# Reading a minibinder's interface with methylated-DNA--[protein]-cysteine S-methyltransferase

The surface this binder covers is a patchwork of helices and loops, where nonpolar side chains and exposed backbone lie among positively charged arginines. It belongs to methylated-DNA--[protein]-cysteine S-methyltransferase from Actinomycetes.

Target sequence: MSRAGTSDTAAGSATAATAERVGTPVGPLWVVTEGEVLVLAGFAPDLEQVTGALGVPTVAARVRTRQEGASRAAAAVAAYLEGDLGALDRVAVRQPGTPRMQDVWRRLRAVPAGATTTYGTLLPEAPRLAARACAVNRVTLFVPCHRVHRADGHLGGYTWGLEVKTWLRDFEASSPTGGS

Starting minibinder, 67 residues: SNFFPKTEGESFEFFRMVRRTISSLVGAGRAQDAIYWLEQAIERSDDEDIKEFLRVKLQEVKDAVAQ

In silico complex, binder last:
């Protein structure tokens, strides 16, 4: 745990994080990793806007390095944007949540790019829990809550705005899902 | 409690408000006020899934301020 006056004296600790920015057609995507595990991803012009919007002071405090394109996570985003929609699935992710929310996020990662589902189809016994897990998802894009919508077809919500959600869905739908 | 979400849309607005509140208080150096706010929100909630998530967030803030 951090405190004033003892800031990064444990800088060699296993909790240090790296932030990277990747350009996308809907603006920068920031990814934050601890080792090769992705712990934060969000669409904003700068990292502070991402961590502020997600309310994650613990992650912000652990970022010791900013770099470009060096991690598997950043490389996966680049590959995704070039049409390898499955690249995101190969990156390990971690975020805090209840066991039930962890189950929802696991199910979300099983929804293929280009496919969509509803909260009720994703978790038939608790659709509102599925929506809550999407609302608190801090590993956006890689845990693909943009692929879920309401049963009536309305998009529901998205932390980074419905314009970004729409773009991601359209991008995935227009890309080949099988052989090239 | 009377401001906790009942619909999918209300869930996004609720957690946006939680995140903004925590970010504002912690950013102002008022992390103990963020802890108090979360404790009150947990007490007021009648939804065990929301309580459990708020407890996860509470521990995250506590861990960040521990010395």
């Amino acid at each position: 745990m951090s405190r004033a006056g003892t800031s990064d004296t444990a800088a060699g600790s296993a909790t240090a994080a790296t932030a990277e920015r990747v350009g996308t057609p809907v603006g920068p995507l920031w990814v934050v990793t601890e080792g090769e595990v992705l712990v934060l991803a969000g669409f904003a012009p700068d990292l502070e806007q991402v961590t502020g919007a997600l309310g994650v002071p613990t992650v912000a405090a652990r970022v010791r390095t900013r770099q470009e394109g060096a991690s598997r996570a950043a490389a996966a985003v680049a590959a995704y944007l070039e049409g390898d929609l499955g690249a995101l699935d190969r990156v390990a992710v971690r975020q805090p949540g209840t066991p039930r929310m962890q189950d929802v996020w696991r199910r979300l990662r099983a929804v293929p790019a280009g496919a969509t589902t509803t909260y009720g189809t994703l978790l038939p016994e608790a659709p509102r829990l599925a929506a809550r897990a999407c609302a608190v998802n801090r590993v956006t894009l890689f845990v693909p809550c943009h692929r879920v919508h309401r049963a009536d077809g309305h998009l529901g919500g998205y932390t980074w705005g419905l314009e970004v959600k729409t773009w991601l869905r359209d991008f995935e739908a227009s890309s080949p899902t099988g052989g090239s | 409690s009377n401001f906790f979400p009942k619909t999918e849309g209300e869930s996004f607005e609720f957690f946006r408000m939680v995140r903004r509140t925590i970010s504002s208080l912690v950013g102002a150096g008022r992390a103990q006020d963020a802890i108090y706010w979360l404790e009150q929100a947990i007490e007021r909630s009648d939804d065990e899934d929301i309580k459990e998530f708020l407890r996860v967030k509470l521990q995250e803030v506590k861990d960040a301020v521990a010395q």

Every structure and outcome here is a computed view of the interface, not a laboratory measurement. Each mutant is made from the current lead, the best design so far, and compared with it.

## Mutant 1: R19L and A64Y

Problem: Would R19L with A64Y count as an affinity-maturing change?

Solution: Yes, predicted affinity improves, and this mutant becomes the current lead. In the binder's first helix, Arg19 hydrogen-bonds to target Thr159 and the backbone of Ala53 and Ala135. Leu19 instead rests against target Leu54 and Val136, while binder Arg16 takes over the backbone bonds. In the third helix, Ala64 meets only target Thr58, whereas Tyr64 also reaches Pro57 and Ala61. Added nonpolar contact may explain the gain, but neither replacement can be credited alone.

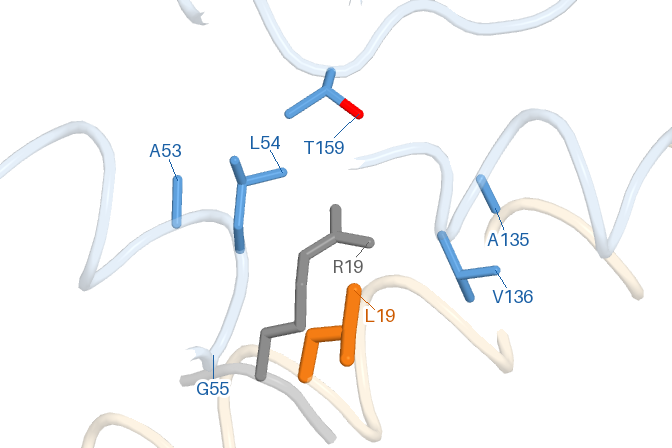
R19L near target Ala53, Leu54, Ala135 and Val136, with the old side chain gray, the new one orange and target residues blue. Dashes in these pictures mark polar contacts in a single prediction; a bond that most other predictions lack is treated as absent in the text.

## Mutant 2: S23M

Problem: What is the call on S23M: keep, cut or indifferent?

Solution: Cut; predicted binding worsens. Ser23, in the binder's first helix, hydrogen-bonds to the backbone of target Gly52 and Gly55. Methionine touches these glycines without bonding and reaches target Pro57, which loses contact with binder Val26. Exposed backbone seems better served by a small hydroxyl.

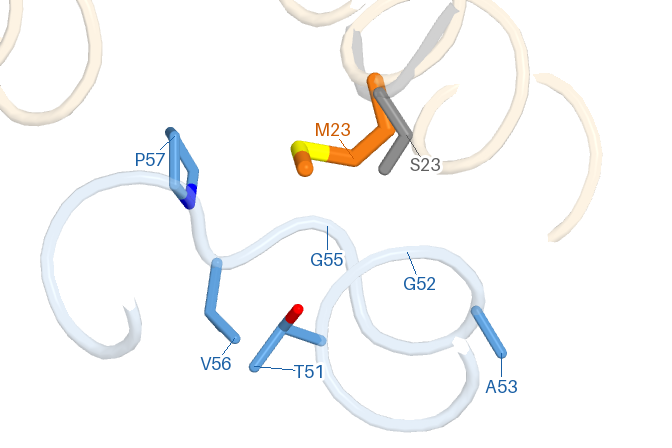
S23M beside target Gly52, Gly55 and Pro57.

## Mutant 3: V56L and E60T

Problem: Does the mutant with V56L and E60T hold the target more tightly?

Solution: Seemingly not; its predicted grip loosens greatly. In the current lead's third helix, Val56 grazes target Pro96, Gly97 and Thr98, while Glu60 hydrogen-bonds to target Thr58 and forms a salt bridge with Arg138. Short, neutral threonine cannot supply that bridge. The mutant cannot be placed reliably, however, and the two replacements' effects are not separated.

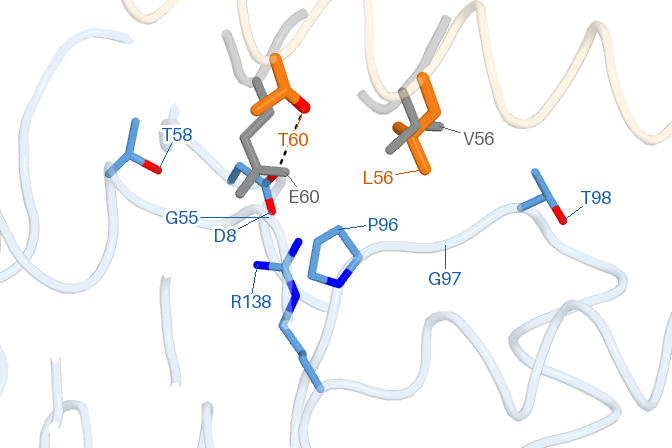
V56L and E60T with target Thr58, Pro96, Gly97, Thr98 and Arg138.

## Mutant 4: F53L

Problem: Would F53L mature affinity?

Solution: No, it erodes predicted affinity. Leucine in the third helix meets target Met101 and Val136 just as Phe53 does, but the binder shifts. Its Phe12 leaves target Gly157 and Tyr158, and its Arg16 loses the bond to target Ala53. The larger ring may help seat the whole binder.

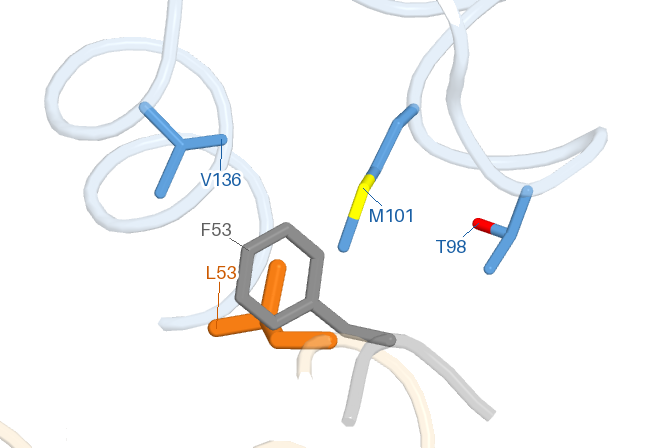
F53L next to target Thr98, Met101 and Val136.

## Mutant 5: L19P

Problem: Is L19P one to keep, cut or regard with indifference?

Solution: Cut; modelled binding is far worse. Proline retains leucine's contact with target Leu54 but loses Val136, and binder Arg16 gives up its bonds to the backbone of target Ala53 and Ala135. Lacking an amide hydrogen, proline probably distorts the first helix.

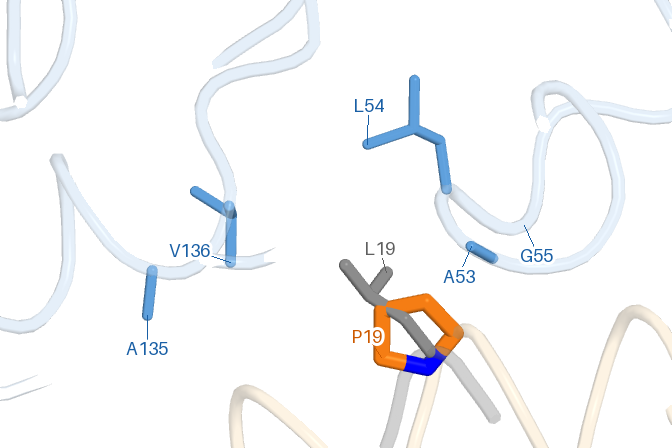
L19P among target Ala53, Leu54, Ala135 and Val136.

## Mutant 6: L19Y

Problem: Does L19Y tighten the binder's hold?

Solution: Seemingly not; the predicted grip stays similar, and Leu19 remains. Tyrosine keeps the contacts with target Leu54 and Val136 and adds Ala53 and Gly55, but binder Arg16 loses its bond to the Ala53 backbone. The site appears to accept a ring, with gains and losses perhaps cancelling.

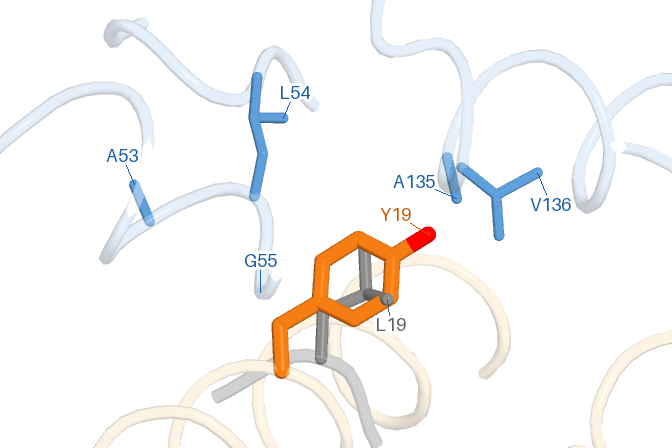
L19Y with target Ala53, Leu54, Gly55 and Val136.

## Mutant 7: T7N

Problem: Is T7N an affinity-maturing replacement?

Solution: No, predicted affinity stays about flat, so Thr7 is retained. Either side chain in this binder loop only brushes target Arg128, which may be why exchanging small polar residues matters little.

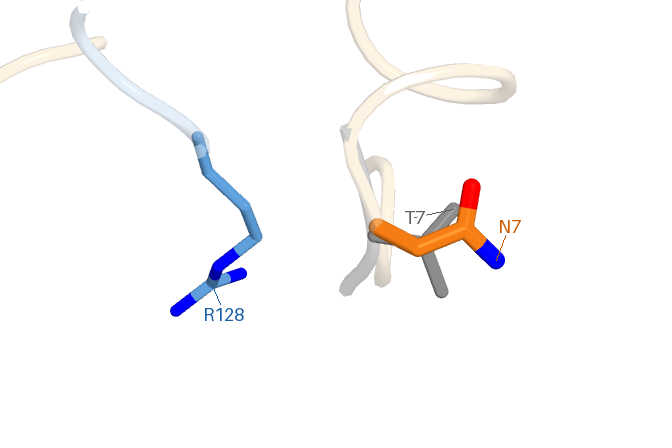
T7N near target Arg128.

## Mutant 8: E60Q

Problem: Keep, cut or indifferent: where does E60Q fall?

Solution: Cut; predicted binding worsens sharply. Glutamine is about the size of the binder's Glu60 and could in principle still hydrogen-bond to target Thr58, but it has no charge to pair with Arg138. This points to a need for the negative charge, although the mutant's placement is too uncertain to show its contacts.

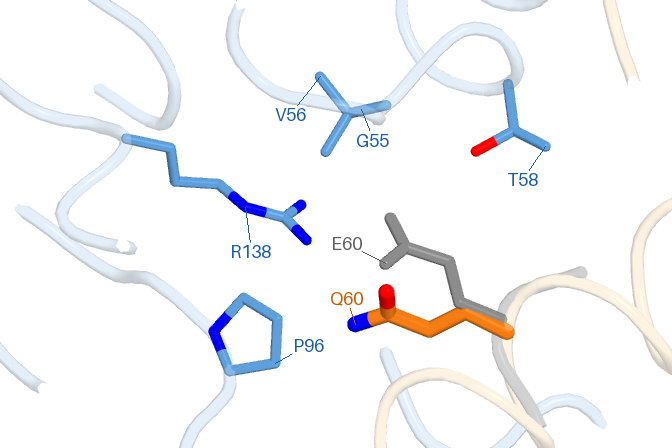
E60Q beside target Thr58 and Arg138.

## Mutant 9: I22S and V56M

Problem: Does the binder hold on more firmly with I22S and V56M?

Solution: Seemingly not; its computed grip is much looser. Ile22 in the first helix skims target Gly55, and serine makes no consistent target contact. Binder Met56 lies against target Pro96 and Gly97, which valine only grazes. These contacts do not explain so large a drop, and either replacement could be responsible.

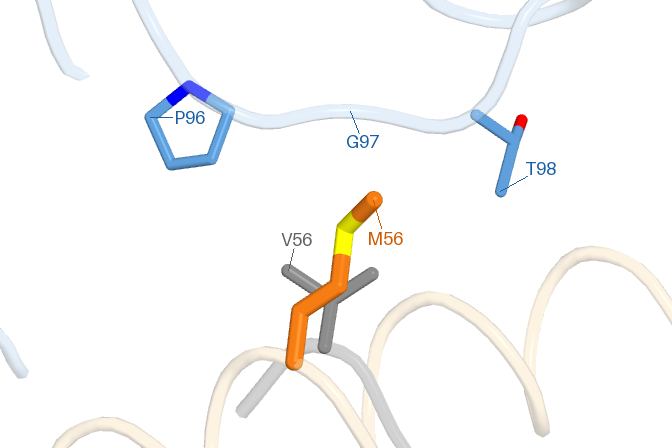
V56M alongside target Pro96, Gly97 and Thr98.

## Mutant 10: F15K and E60S

Problem: Would F15K and E60S together mature affinity?

Solution: No, they severely erode predicted affinity. In the current lead, Phe15 of the first helix lies against target Arg132 and Val136, and Glu60 pairs with target Arg138. No dependable arrangement emerges for the mutant. Both adding a positive charge and removing a negative one plausibly suit this arginine-rich surface poorly.

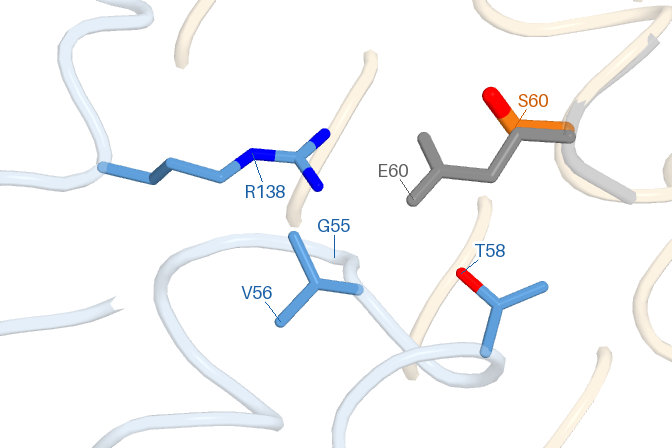
E60S near target Thr58 and Arg138, with the mutant laid onto the earlier design's pose.

## Mutant 11: E52A

Problem: What is the verdict on E52A: keep, cut or indifferent?

Solution: Keep; predicted binding improves, and E52A joins the current lead. In the third helix, alanine touches target Thr98 as glutamate does, so that contact appears not to need a charge. Elsewhere, binder Glu8 gains target Ala131 and binder Ser11 gains Arg128 and Arg132, while binder Asp47 loses its salt bridge to Arg132. The local contact does not explain the gain; alanine's preference for helices may contribute.

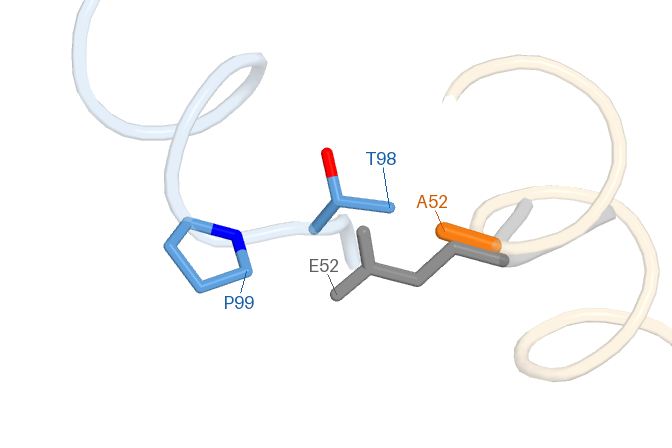
E52A next to target Thr98 and Pro99.

## Mutant 12: R16F and V56L

Problem: Do R16F and V56L give a tighter hold?

Solution: Seemingly not; the modelled grip weakens greatly. Arg16 in the first helix bonds to the backbone of target Ala53 and Ala135 and leans on Thr159. Phenylalanine cannot make those bonds and only skims Ala135. At binder position 56, leucine keeps target Gly97 and trades Pro96 for Thr98. The lost hydrogen bonds are a likely cause, though neither replacement is tested alone.

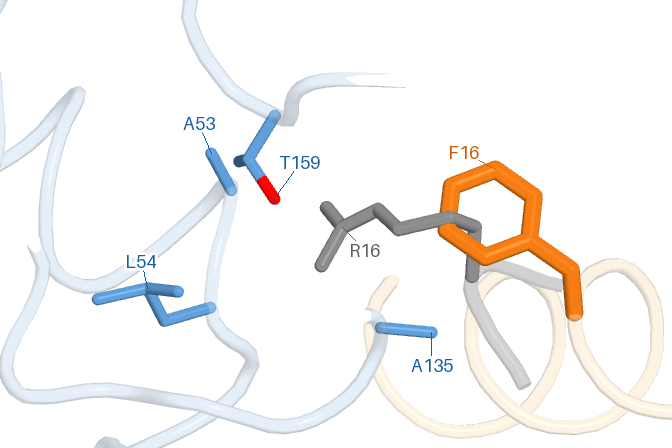
R16F among target Ala53, Leu54, Ala135 and Thr159.

## Mutant 13: F15K

Problem: Would F15K by itself be affinity-maturing?

Solution: No, predicted affinity falls steeply, even with binder Glu60 intact. The current lead's Phe15 nestles against target Met101, Arg132 and Val136, while the lysine mutant cannot be positioned with confidence. A positive charge is probably costly between nonpolar side chains and an arginine.

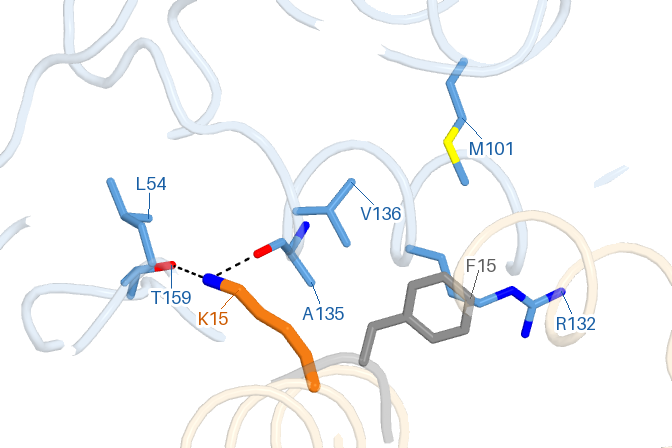
F15K with target Met101, Arg132 and Val136.

## Mutant 14: K57D

Problem: How should K57D be called: keep, cut or indifferent?

Solution: Cut; binding is predicted to be far worse. Lys57 in the third helix hydrogen-bonds to the backbone of target Gly55, despite the like charge of target Arg138 nearby. Aspartate trades that bond for a salt bridge with Arg138. The binder shifts, its Lys6 losing a backbone hydrogen bond to target Arg128 and its Glu8 leaving Tyr119 and Pro127. The new charge pair apparently cannot repay those losses.

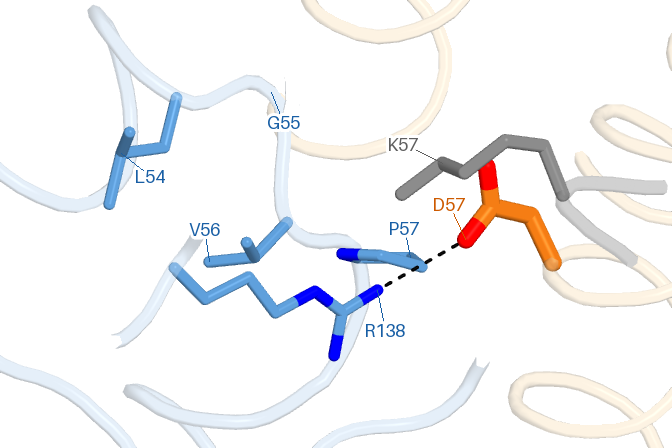
K57D near target Gly55 and Arg138.

## Mutant 15: F15M

Problem: Does the F15M mutant hold the target more tightly?

Solution: Seemingly yes; its predicted grip improves, and it becomes the current lead. Methionine keeps phenylalanine's contacts with target Arg132 and Val136 but loses Met101, while binder Asp47 regains its salt bridge with Arg132. A flexible, uncharged chain may fit beside that arginine more easily than a ring, without the penalty of lysine's charge.

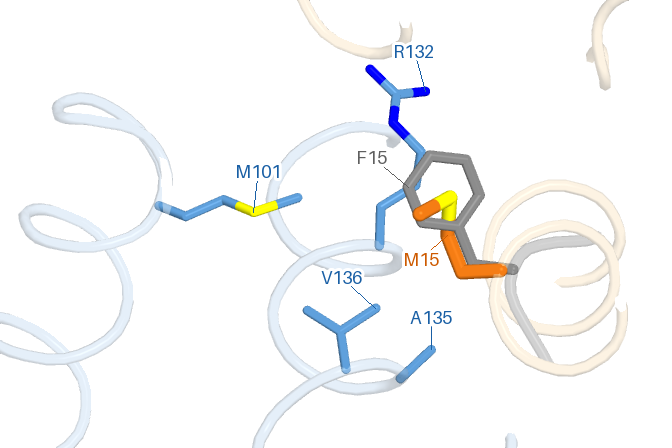
F15M beside target Met101, Arg132 and Val136.

## The design with R19L, A64Y, E52A and F15M

The best design overall carries these four replacements. It ranks far above the start in predicted binding, and its interface is modelled with confidence.

Final sequence: SNFFPKTEGESFEFMRMVLRTISSLVGAGRAQDAIYWLEQAIERSDDEDIKAFLRVKLQEVKDYVAQ

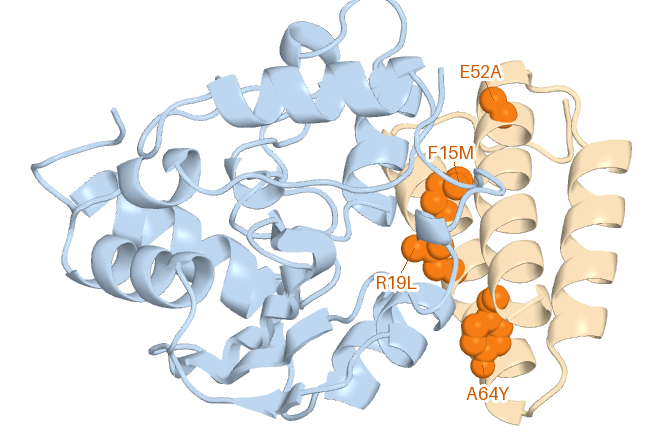
The final complex, with the target pale blue, the binder pale orange and side chains that differ from the start as orange spheres.

## What this target wants from a binder

The predictions favor uncharged, hydrophobic side chains around target Val136: methionine over phenylalanine at binder position 15, leucine or tyrosine at 19, and phenylalanine over leucine at 53.

Around that patch they favor specific polar partners. Binder Glu60 pairs with target Arg138, while binder Ser23, Lys57 and Arg16 bond to exposed target backbone. Alanine is preferred to glutamate at binder position 52, and tyrosine at 64 covers target Pro57 and Thr58. The evidence for Arg16 and Tyr64 comes only from paired replacements.

The predictions argue against lysine at binder position 15, proline at 19, methionine at 23 and a neutral residue at 60. Larger residues at 56 appear only in poorly ranked pairs, so their own effect is unresolved. As K57D suggests, even a new salt bridge is best avoided if it costs backbone hydrogen bonds and moves the binder.